# Shaping a minibinder against a carrier domain-containing protein

A serine flanked by an aspartate and an isoleucine marks the binding site on this target, a carrier domain-containing protein. In carrier domains, the serine of this motif typically bears the phosphopantetheine arm.

Target sequence: MNDLEKELAALMIGELNLEDIQLDALTADTPLYGEGFGLDSIDILEVALLISKKYGFELRSGDPDNQKIFASLGSLAAYVAEHRTR

Starting design, a 66-residue minibinder: SNERKLKFAQMIYKLFLKNQGLNLDEEVDAMTLEEDDEVIFYLLFESPLQLPLAEEFADEVFEAAQ

Modelled complex:
């Protein structure tokens, strides 16, 4: 995992209190939904708001790209890297 | 906690409805966590209506949760 992927994983584990997730077991391909991080859609929405605030960009509900953006740790990190302003 | 998640989800849905000109606060307050999860999934991934998930939106939700 690159540095941003590690940073995002730590953010999600801490803010969502994901006590069963071990950071060193994660990869860029780890899904956010399902067996990976095990997030539900409410968790995903919270992540969207947290990263928007932390990295200074805007996401939209209903954006056709949202499924791809939130598919995995790596896809989320790539989107943040491309769009962050801070 | 499930209580925090429920409150967060309900506030987001209320704000979405107000953006559409609707005040259904009592109906939203009666929803279960499972019902809210289904609505949030729809709003994120299937709805044609796009609502900005911006910092000021998060701040409004965060203030209301206090």
């Amino acid at each position: 995992m690159n540095d941003l992927e590690k940073e995002l994983a730590a953010l999600m584990i801490g803010e969502l209190n994901l006590e069963d997730i071990q950071l060193d077991a994660l990869t860029a391909d780890t899904p956010l939904y399902g067996e990976g991080f095990g997030l539900d859609s409410i968790d995903i929405l919270e992540v969207a708001l947290l990263i928007s605030k932390k990295y200074g960009f805007e996401l939209r509900s209903g954006d056709p790209d949202n499924q791809k953006i939130f598919a995995s740790l790596g896809s989320l990190a790539a989107y943040v890297a491309e769009h962050r302003t801070r | 906690s499930n209580e925090r998640k429920l409150k967060f989800a309900q506030m987001i849905y209320k704000l979405f409805l107000k953006n559409q000109g609707l005040n259904l606060d009592e109906e939203v307050d009666a929803m279960t966590l499972e019902e809210d999860d289904e609505v949030i999934f729809y709003l994120l991934f299937e709805s044609p209506l796009q609502l900005p998930l911006a910092e000021e939106f998060a701040d409004e939700v965060f203030e209301a949760a206090q």

That serine, Ser41, begins a target helix that presents the hydrophobic side chains of Ile42, Leu45 and Leu49. Charged residues border them, and a target loop including Glu58 through Gly62 runs alongside.

Each step mutates the running best and compares the variant with it. All structures and binding effects described here are predicted by computation, and none has been measured.

## Step 1: P52H

Binder Pro52 lies in a loop and rests against target Glu58. Histidine here is computed to be strongly unfavorable, and the variant cannot be placed reliably on the target. Proline's ring may hold the binder loop in a shape that pairs with the target's backbone.

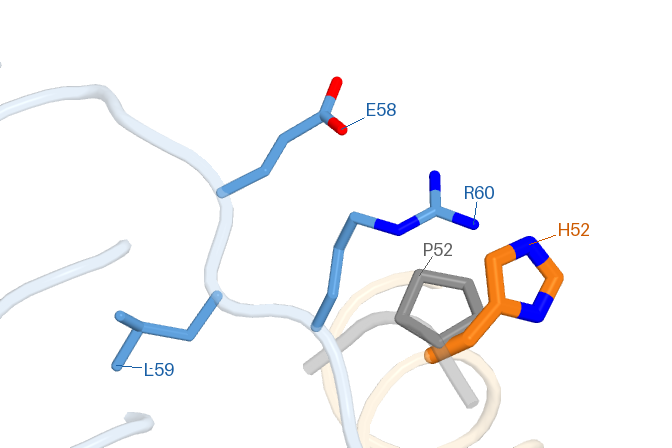
P52H beside target Glu58, Leu59 and Arg60, with the old side chain in gray, the new one in orange and target residues in blue. Only one of the repeated predictions is pictured each time, with dashes for its possible hydrogen bonds; the text follows the consensus of the predictions, so the two can differ.

## Step 2: I12F

In the binder's first helix, Ile12 touches target Leu45 and Leu49. The phenylalanine variant ranks far higher and becomes the running best.

Phe12 itself contacts only Leu45, while binder Leu53 and Val61 now meet target Leu49, and binder Gln50 hydrogen-bonds to target Arg60. Some loop contacts disappear, including that of binder Leu53 with target Leu45. The larger ring plausibly covers Leu45 better and lets its neighbors settle over the rest of the hydrophobic patch.

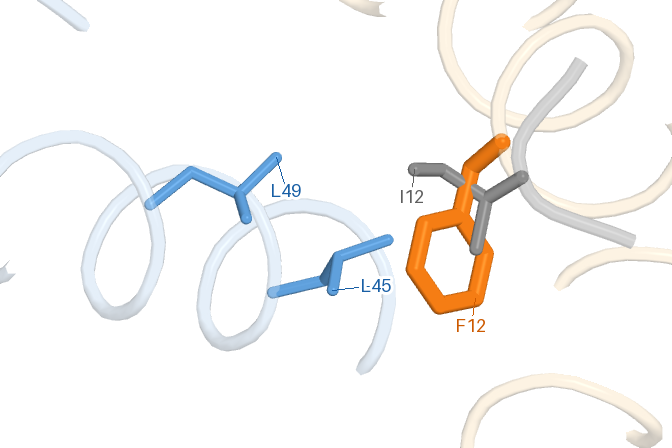
I12F with target Leu45 and Leu49.

## Step 3: D37G

Asp37, in the binder's third helix, hydrogen-bonds to the backbone of target Ser41 and touches Ile42, but sits near the like charge of target Asp40. Glycine underperforms severely in silico, leaving no dependable model of the complex. Any relief from repulsion is probably outweighed by losing the side chain entirely and loosening the helix.

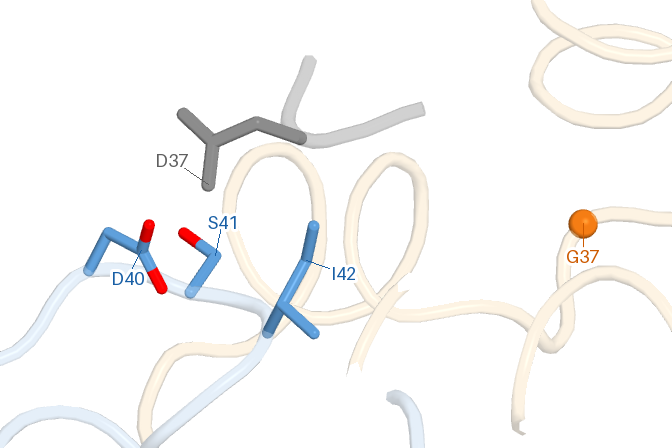
D37G laid onto the earlier design's pose, with target Asp40, Ser41 and Ile42.

## Step 4: F8M and L53I

Binder Phe8, in the first helix, spans target Ile42, Leu45, Glu46 and Leu49. In the binder loop, Leu53 touches target Leu49, Leu59 and Arg60 and pairs its backbone with Leu59. Together the mutations are computed to be favorable, and both are carried forward.

Met8 retains only Glu46. Ile53 keeps the backbone pairing, nestles among target Ala48, Leu49, Leu59 and Ser61, and adds a backbone hydrogen bond to Ser52. A β-branched residue may suit this strand-like pairing, and methionine may leave room for binder Phe12, but their contributions cannot be separated.

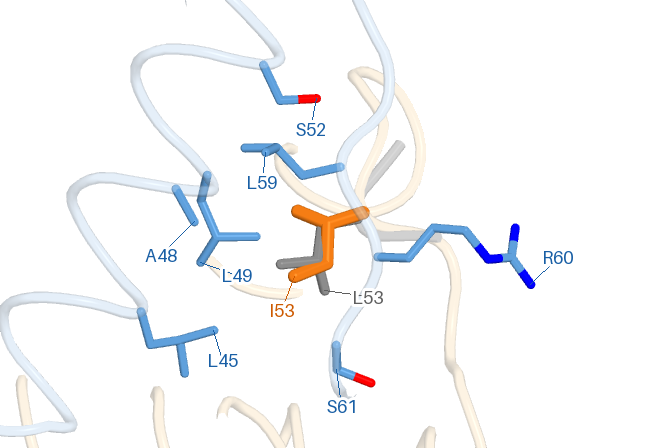
L53I among target Ala48, Leu49, Ser52, Leu59, Arg60 and Ser61.

## Step 5: L49F and F57W

The binder's own Leu49, a loop residue, grazes target Ser61 and Gly62, while Phe57 in its fourth helix leans on target Leu49. This variant ranks lower and is dropped. Phe49 only brushes target Ser61, and Trp57 scarcely reaches target Leu49. The added bulk seems to find no pocket, though either mutation could be responsible.

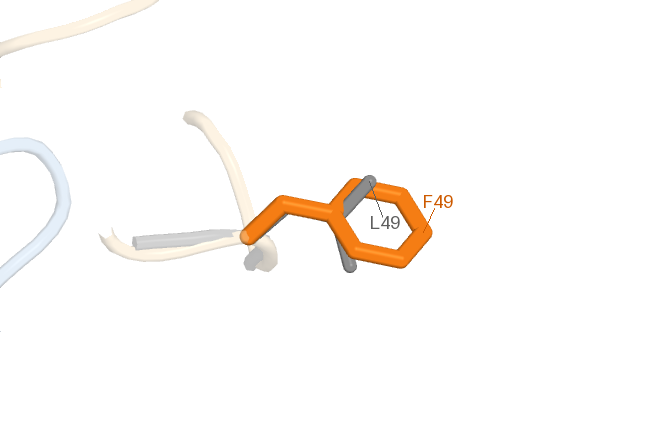
L49F on the binder, with no target residue near enough to be drawn.

## Step 6: D36L

Binder Asp36, in the third helix, makes only glancing contact with target Ile42. Leucine leaves the ranking about level, so the running best stands. It remains just as peripheral, and although some contacts shift elsewhere, it probably buries too little surface to matter.

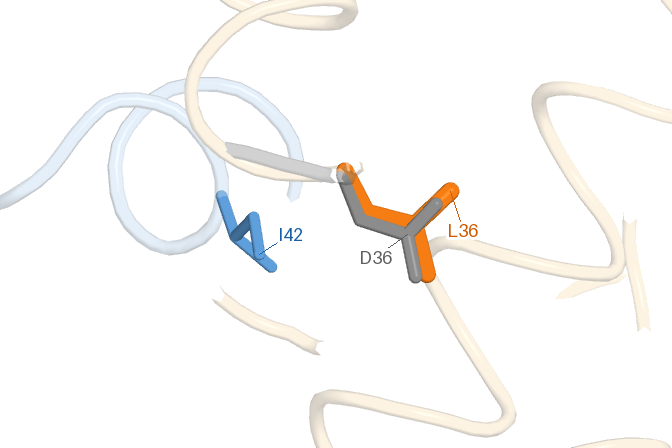
D36L near target Ile42.

## Step 7: A54T

Ala54 of the binder loop lies against target Glu58. Threonine outperforms it in silico and is kept.

Thr54 has the same partner, but binder Glu55 gains a salt bridge to target Lys53, which binder Ala58 now touches too. A small polar side chain may help position the start of the binder's fourth helix.

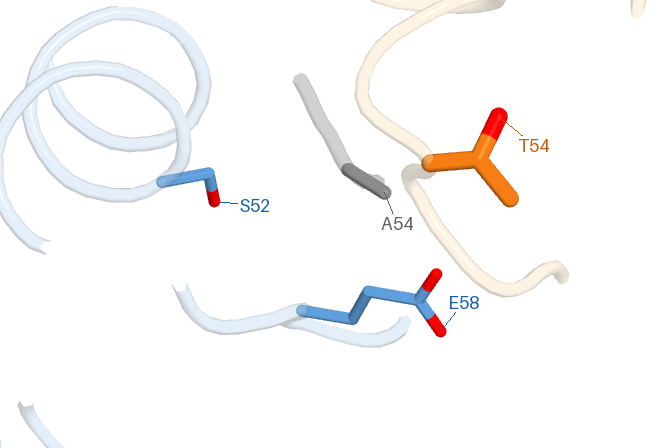
A54T with target Ser52 and Glu58.

## Step 8: F45D

On the binder's third helix, Phe45 lies across target Asn66 and Gln67. With aspartate the design ranks far lower, and its placement on the target becomes uncertain. Even polar residues offer surface for a ring to cover, and a short, charged side chain probably covers little of it while being costly to strip of water.

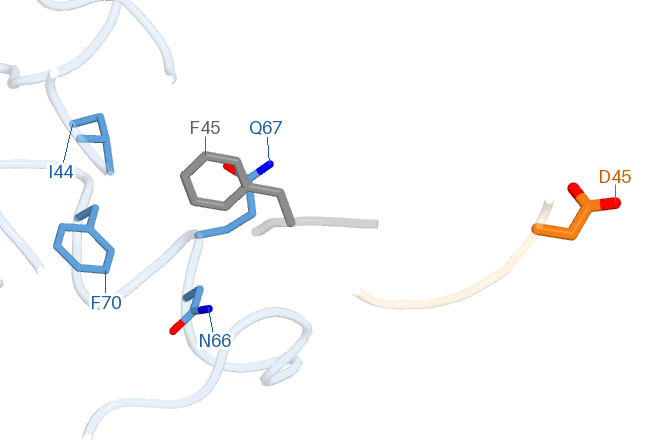
F45D laid onto the earlier design's pose, with target Ile44, Asn66, Gln67 and Phe70.

## Step 9: D36A and F57V

Binder Asp36 still only skims target Ile42, and binder Phe57 now has no consistent partner on the target. The double mutant ranks higher and takes over as the running best.

Neither new residue adds a contact, though binder Phe45 reaches target Phe70 and binder Gln50 settles against target Arg60 and Ser61. The benefit may be indirect, perhaps through alanine's preference for helices or reduced bulk at position 57. Neither mutation can be credited alone.

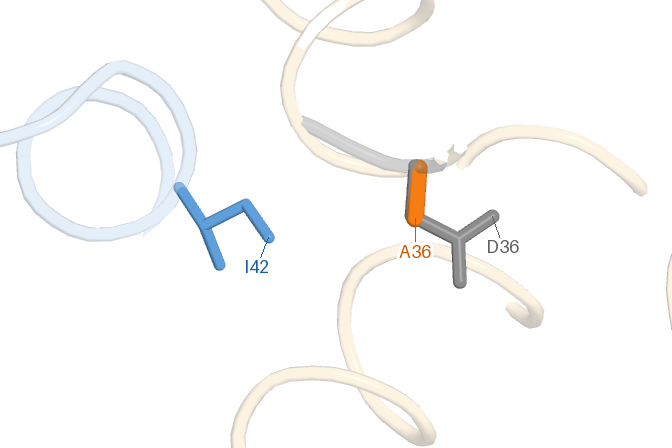
D36A near target Ile42.

## Step 10: K5R and L43F

Lys5, in the binder's first helix, forms salt bridges with target Asp40 and Asp43 and touches Ile42. Binder Leu43, in the third helix, shares a backbone hydrogen bond with target Gly62. The pair is computed to be highly unfavorable.

Both new residues preserve those interactions, while binder Phe41 loses target Tyr33 and binder Leu44 loses target Ser61. These modest changes do not explain so large a drop.

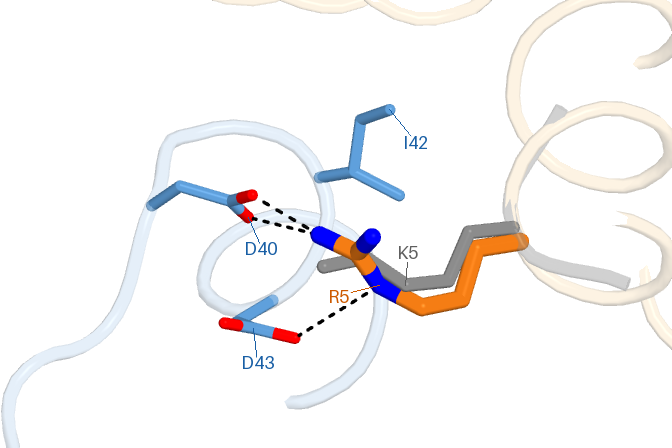
K5R with target Asp40, Ile42 and Asp43.

## Step 11: K5R and D37Q

Arginine again replaces the salt-bridging binder Lys5, now alongside a mutation of binder Asp37, which bonds to target Ser41 near Asp40. The computed effect is roughly neutral, and neither is adopted.

Arg5 keeps the salt bridges. Gln37 hydrogen-bonds to target Asp40, touches Ile42 and bonds to Ser41 through its own backbone. Arginine's tolerance here points to L43F as the likelier problem in step 10, unless glutamine is masking a cost.

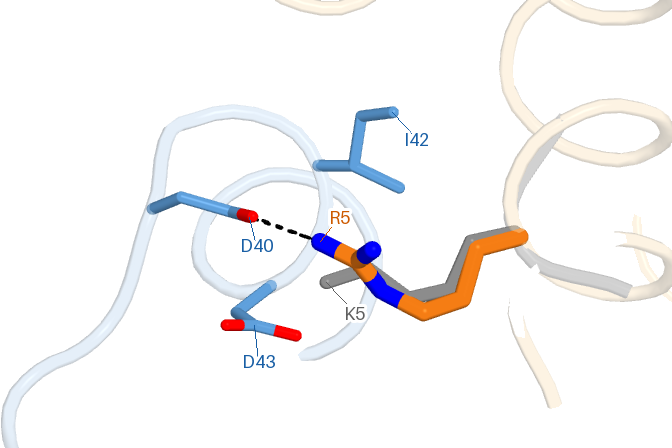
K5R beside target Asp40, Ile42 and Asp43.

## Step 12: I40R

Binder Ile40, in the third helix, sits against target Ser41, Ile42 and Leu45. In silico, arginine underperforms by a wide margin.

Arg40 hydrogen-bonds to Ser41 but gives up Ile42. Binder Ala9 also loses target Ile42, and binder Asp37 loses its bond to target Ser41. The new hydrogen bonds apparently cannot repay disturbed packing and a charge on a hydrophobic patch.

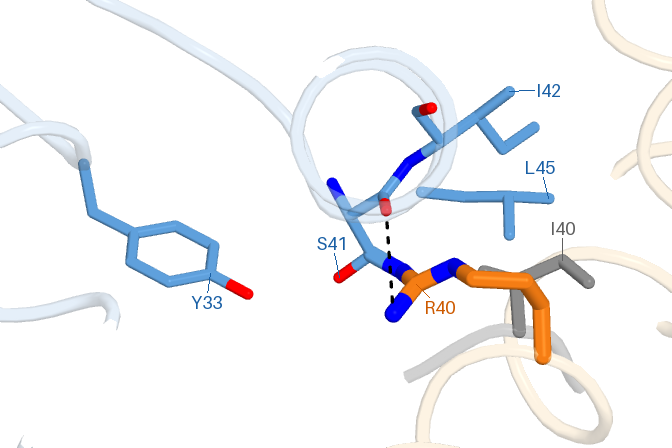
I40R among target Tyr33, Ser41, Ile42 and Leu45.

## Step 13: L51R and T54S

In the binder loop, Leu51 holds target Ser61 through backbone hydrogen bonds, and Thr54 touches target Glu58. The ranking hardly moves, and the running best is retained. Arg51 and Ser54 reproduce those contacts, suggesting that position 51 works mainly through its backbone.

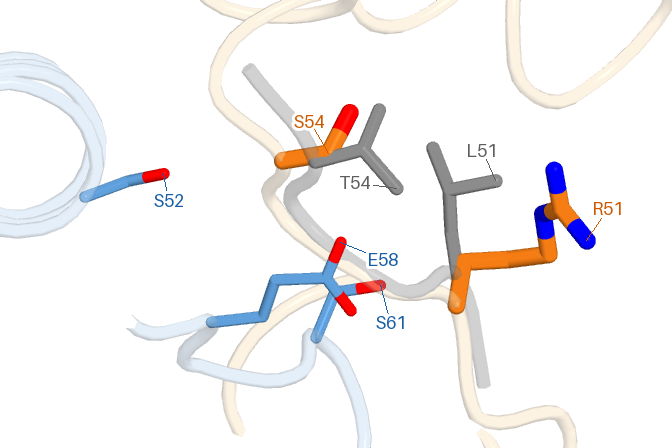
L51R and T54S with target Ser52, Glu58 and Ser61.

## Step 14: L44I

Binder Leu44, in the third helix, contacts target Ile44, Leu45 and Ser61, while its backbone bonds to Gly62 and Asn66. Isoleucine performs comparably in silico and is not taken up. It keeps the hydrophobic partners and backbone bonds, trading side-chain contact with Ser61 for Asn66, so the exact branching seems unimportant.

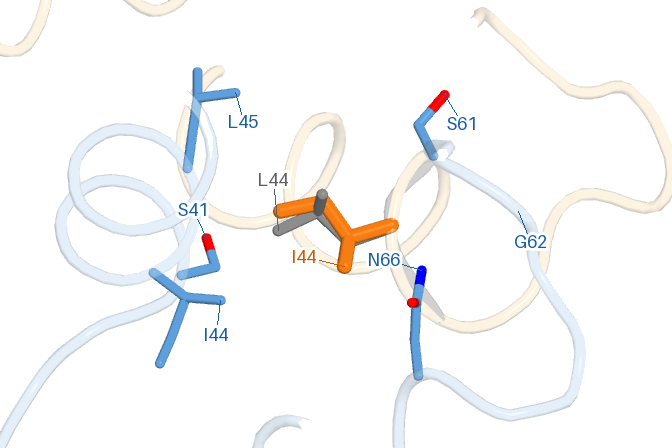
Binder L44I with target Ile44, Leu45, Ser61, Gly62 and Asn66.

## Step 15: D37E

Binder Asp37 bonds to the backbone of target Ser41, close to the negative Asp40. Lengthening it to glutamate makes no appreciable computed difference, so aspartate stays.

Glu37 touches target Asp40 despite their shared charge, and now uses its own backbone to bond to Ser41. Aspartate's particular hydrogen bond thus looks dispensable, which fits glycine's problem being flexibility or the absence of a side chain.

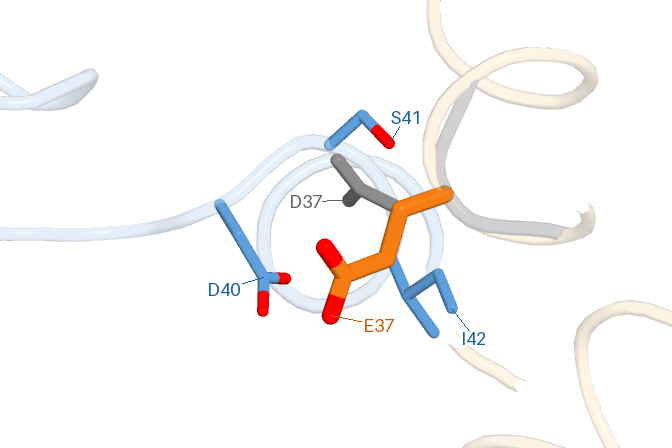
D37E with target Asp40, Ser41 and Ile42.

## Step 16: D37Q and L44V

Binder Asp37, beside target Asp40 and Ser41, changes together with binder Leu44, which rests on target Ile44, Leu45 and Ser61. The variant ranks alongside the running best without replacing it.

Gln37 again hydrogen-bonds to Asp40. Val44 keeps its backbone bonds but loses its side-chain contacts, while binder Phe45 reaches target Ile44. Either the backbone matters most at position 44, or gains and losses cancel.

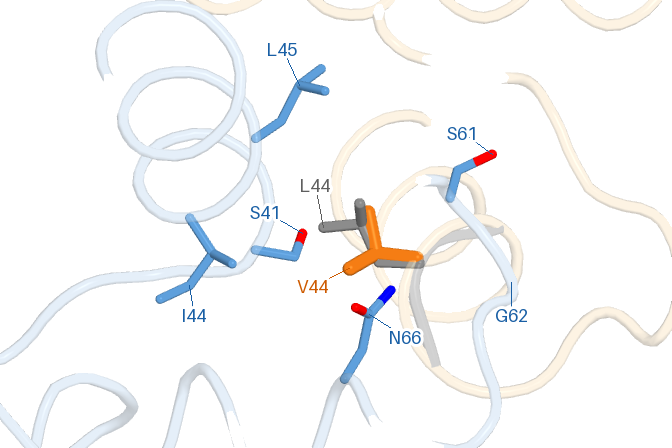
Binder L44V with target Ile44, Leu45, Ser61, Gly62 and Asn66.

## Step 17: T54S

Binder Thr54, lying against target Glu58, is now mutated alone. Serine is computed to be about equivalent, and threonine remains. The Glu58 contact persists, so threonine's methyl group appears unnecessary. The shared hydroxyl may underlie the advantage over alanine, though it makes no modelled hydrogen bond to the target.

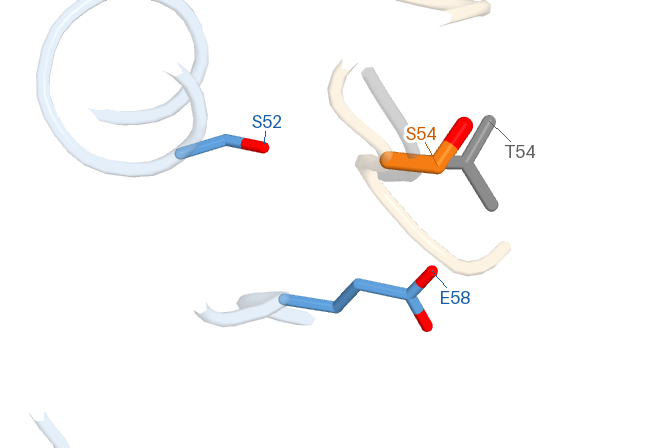
T54S with target Ser52 and Glu58.

## Step 18: L44F and L51G

Binder Leu44 touches target Ile44, Leu45 and Ser61, and binder Leu51 meets Ser61 through its backbone. Mutating both yields a near tie in silico, leaving the running best unchanged.

Phe44 extends to target Ala48 and Phe70, and Gly51 keeps the backbone bonds, but binder Glu55 loses its salt bridge to target Lys53. A looser loop may offset the broader packing, or neither mutation may matter much.

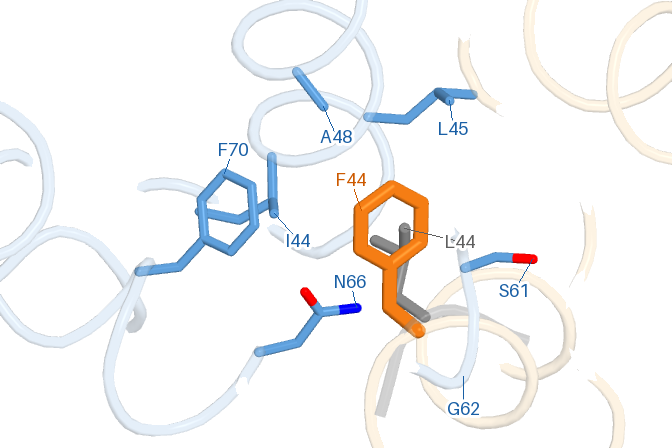
Binder L44F among target Ile44, Leu45, Ala48, Ser61 and Phe70.

## The resulting design

The best design overall comes from step 9. It carries F8M, I12F, D36A, L53I, A54T and F57V, ranks far higher than the start, and has a confidently predicted interface.

Final sequence: SNERKLKMAQMFYKLFLKNQGLNLDEEVDAMTLEEADEVIFYLLFESPLQLPITEEVADEVFEAAQ

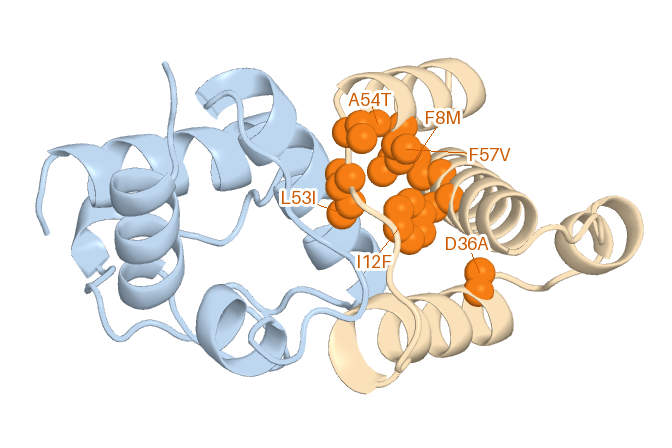
The whole final complex, with the target in pale blue, the binder in pale orange and side chains that differ from the start as orange spheres.

## What this target wants from a binder

The predictions favor hydrophobic cover for target Ile42, Leu45 and Leu49, notably an aromatic ring at binder position 12 and isoleucine at 40. Binder Met8 and Ile53 are favored as a pair, and binder Phe45 covers target Asn66, Gln67 and Phe70. Around this core, the model matches charges: binder Arg4 and Lys5 face target Glu46, Asp40 and Asp43, while binder Glu55 and Asp59 face target Lys53.

The target loop is held by backbone hydrogen bonds from binder positions 43, 44, 51 and 53. Here the predictions favor proline at binder position 52 and threonine or serine at 54. They tolerate several hydrophobic residues at 44, very different residues at 51, and aspartate, glutamate or glutamine at 37, although some of these appear only in double mutants. At the rim, the smaller Ala36 and Val57 are favored together.

The predictions argue against glycine at binder position 37, histidine at 52, arginine at 40 and aspartate at 45. With less certainty about the individual mutations, they also discourage phenylalanine at 43 and added aromatic bulk at 49 and 57.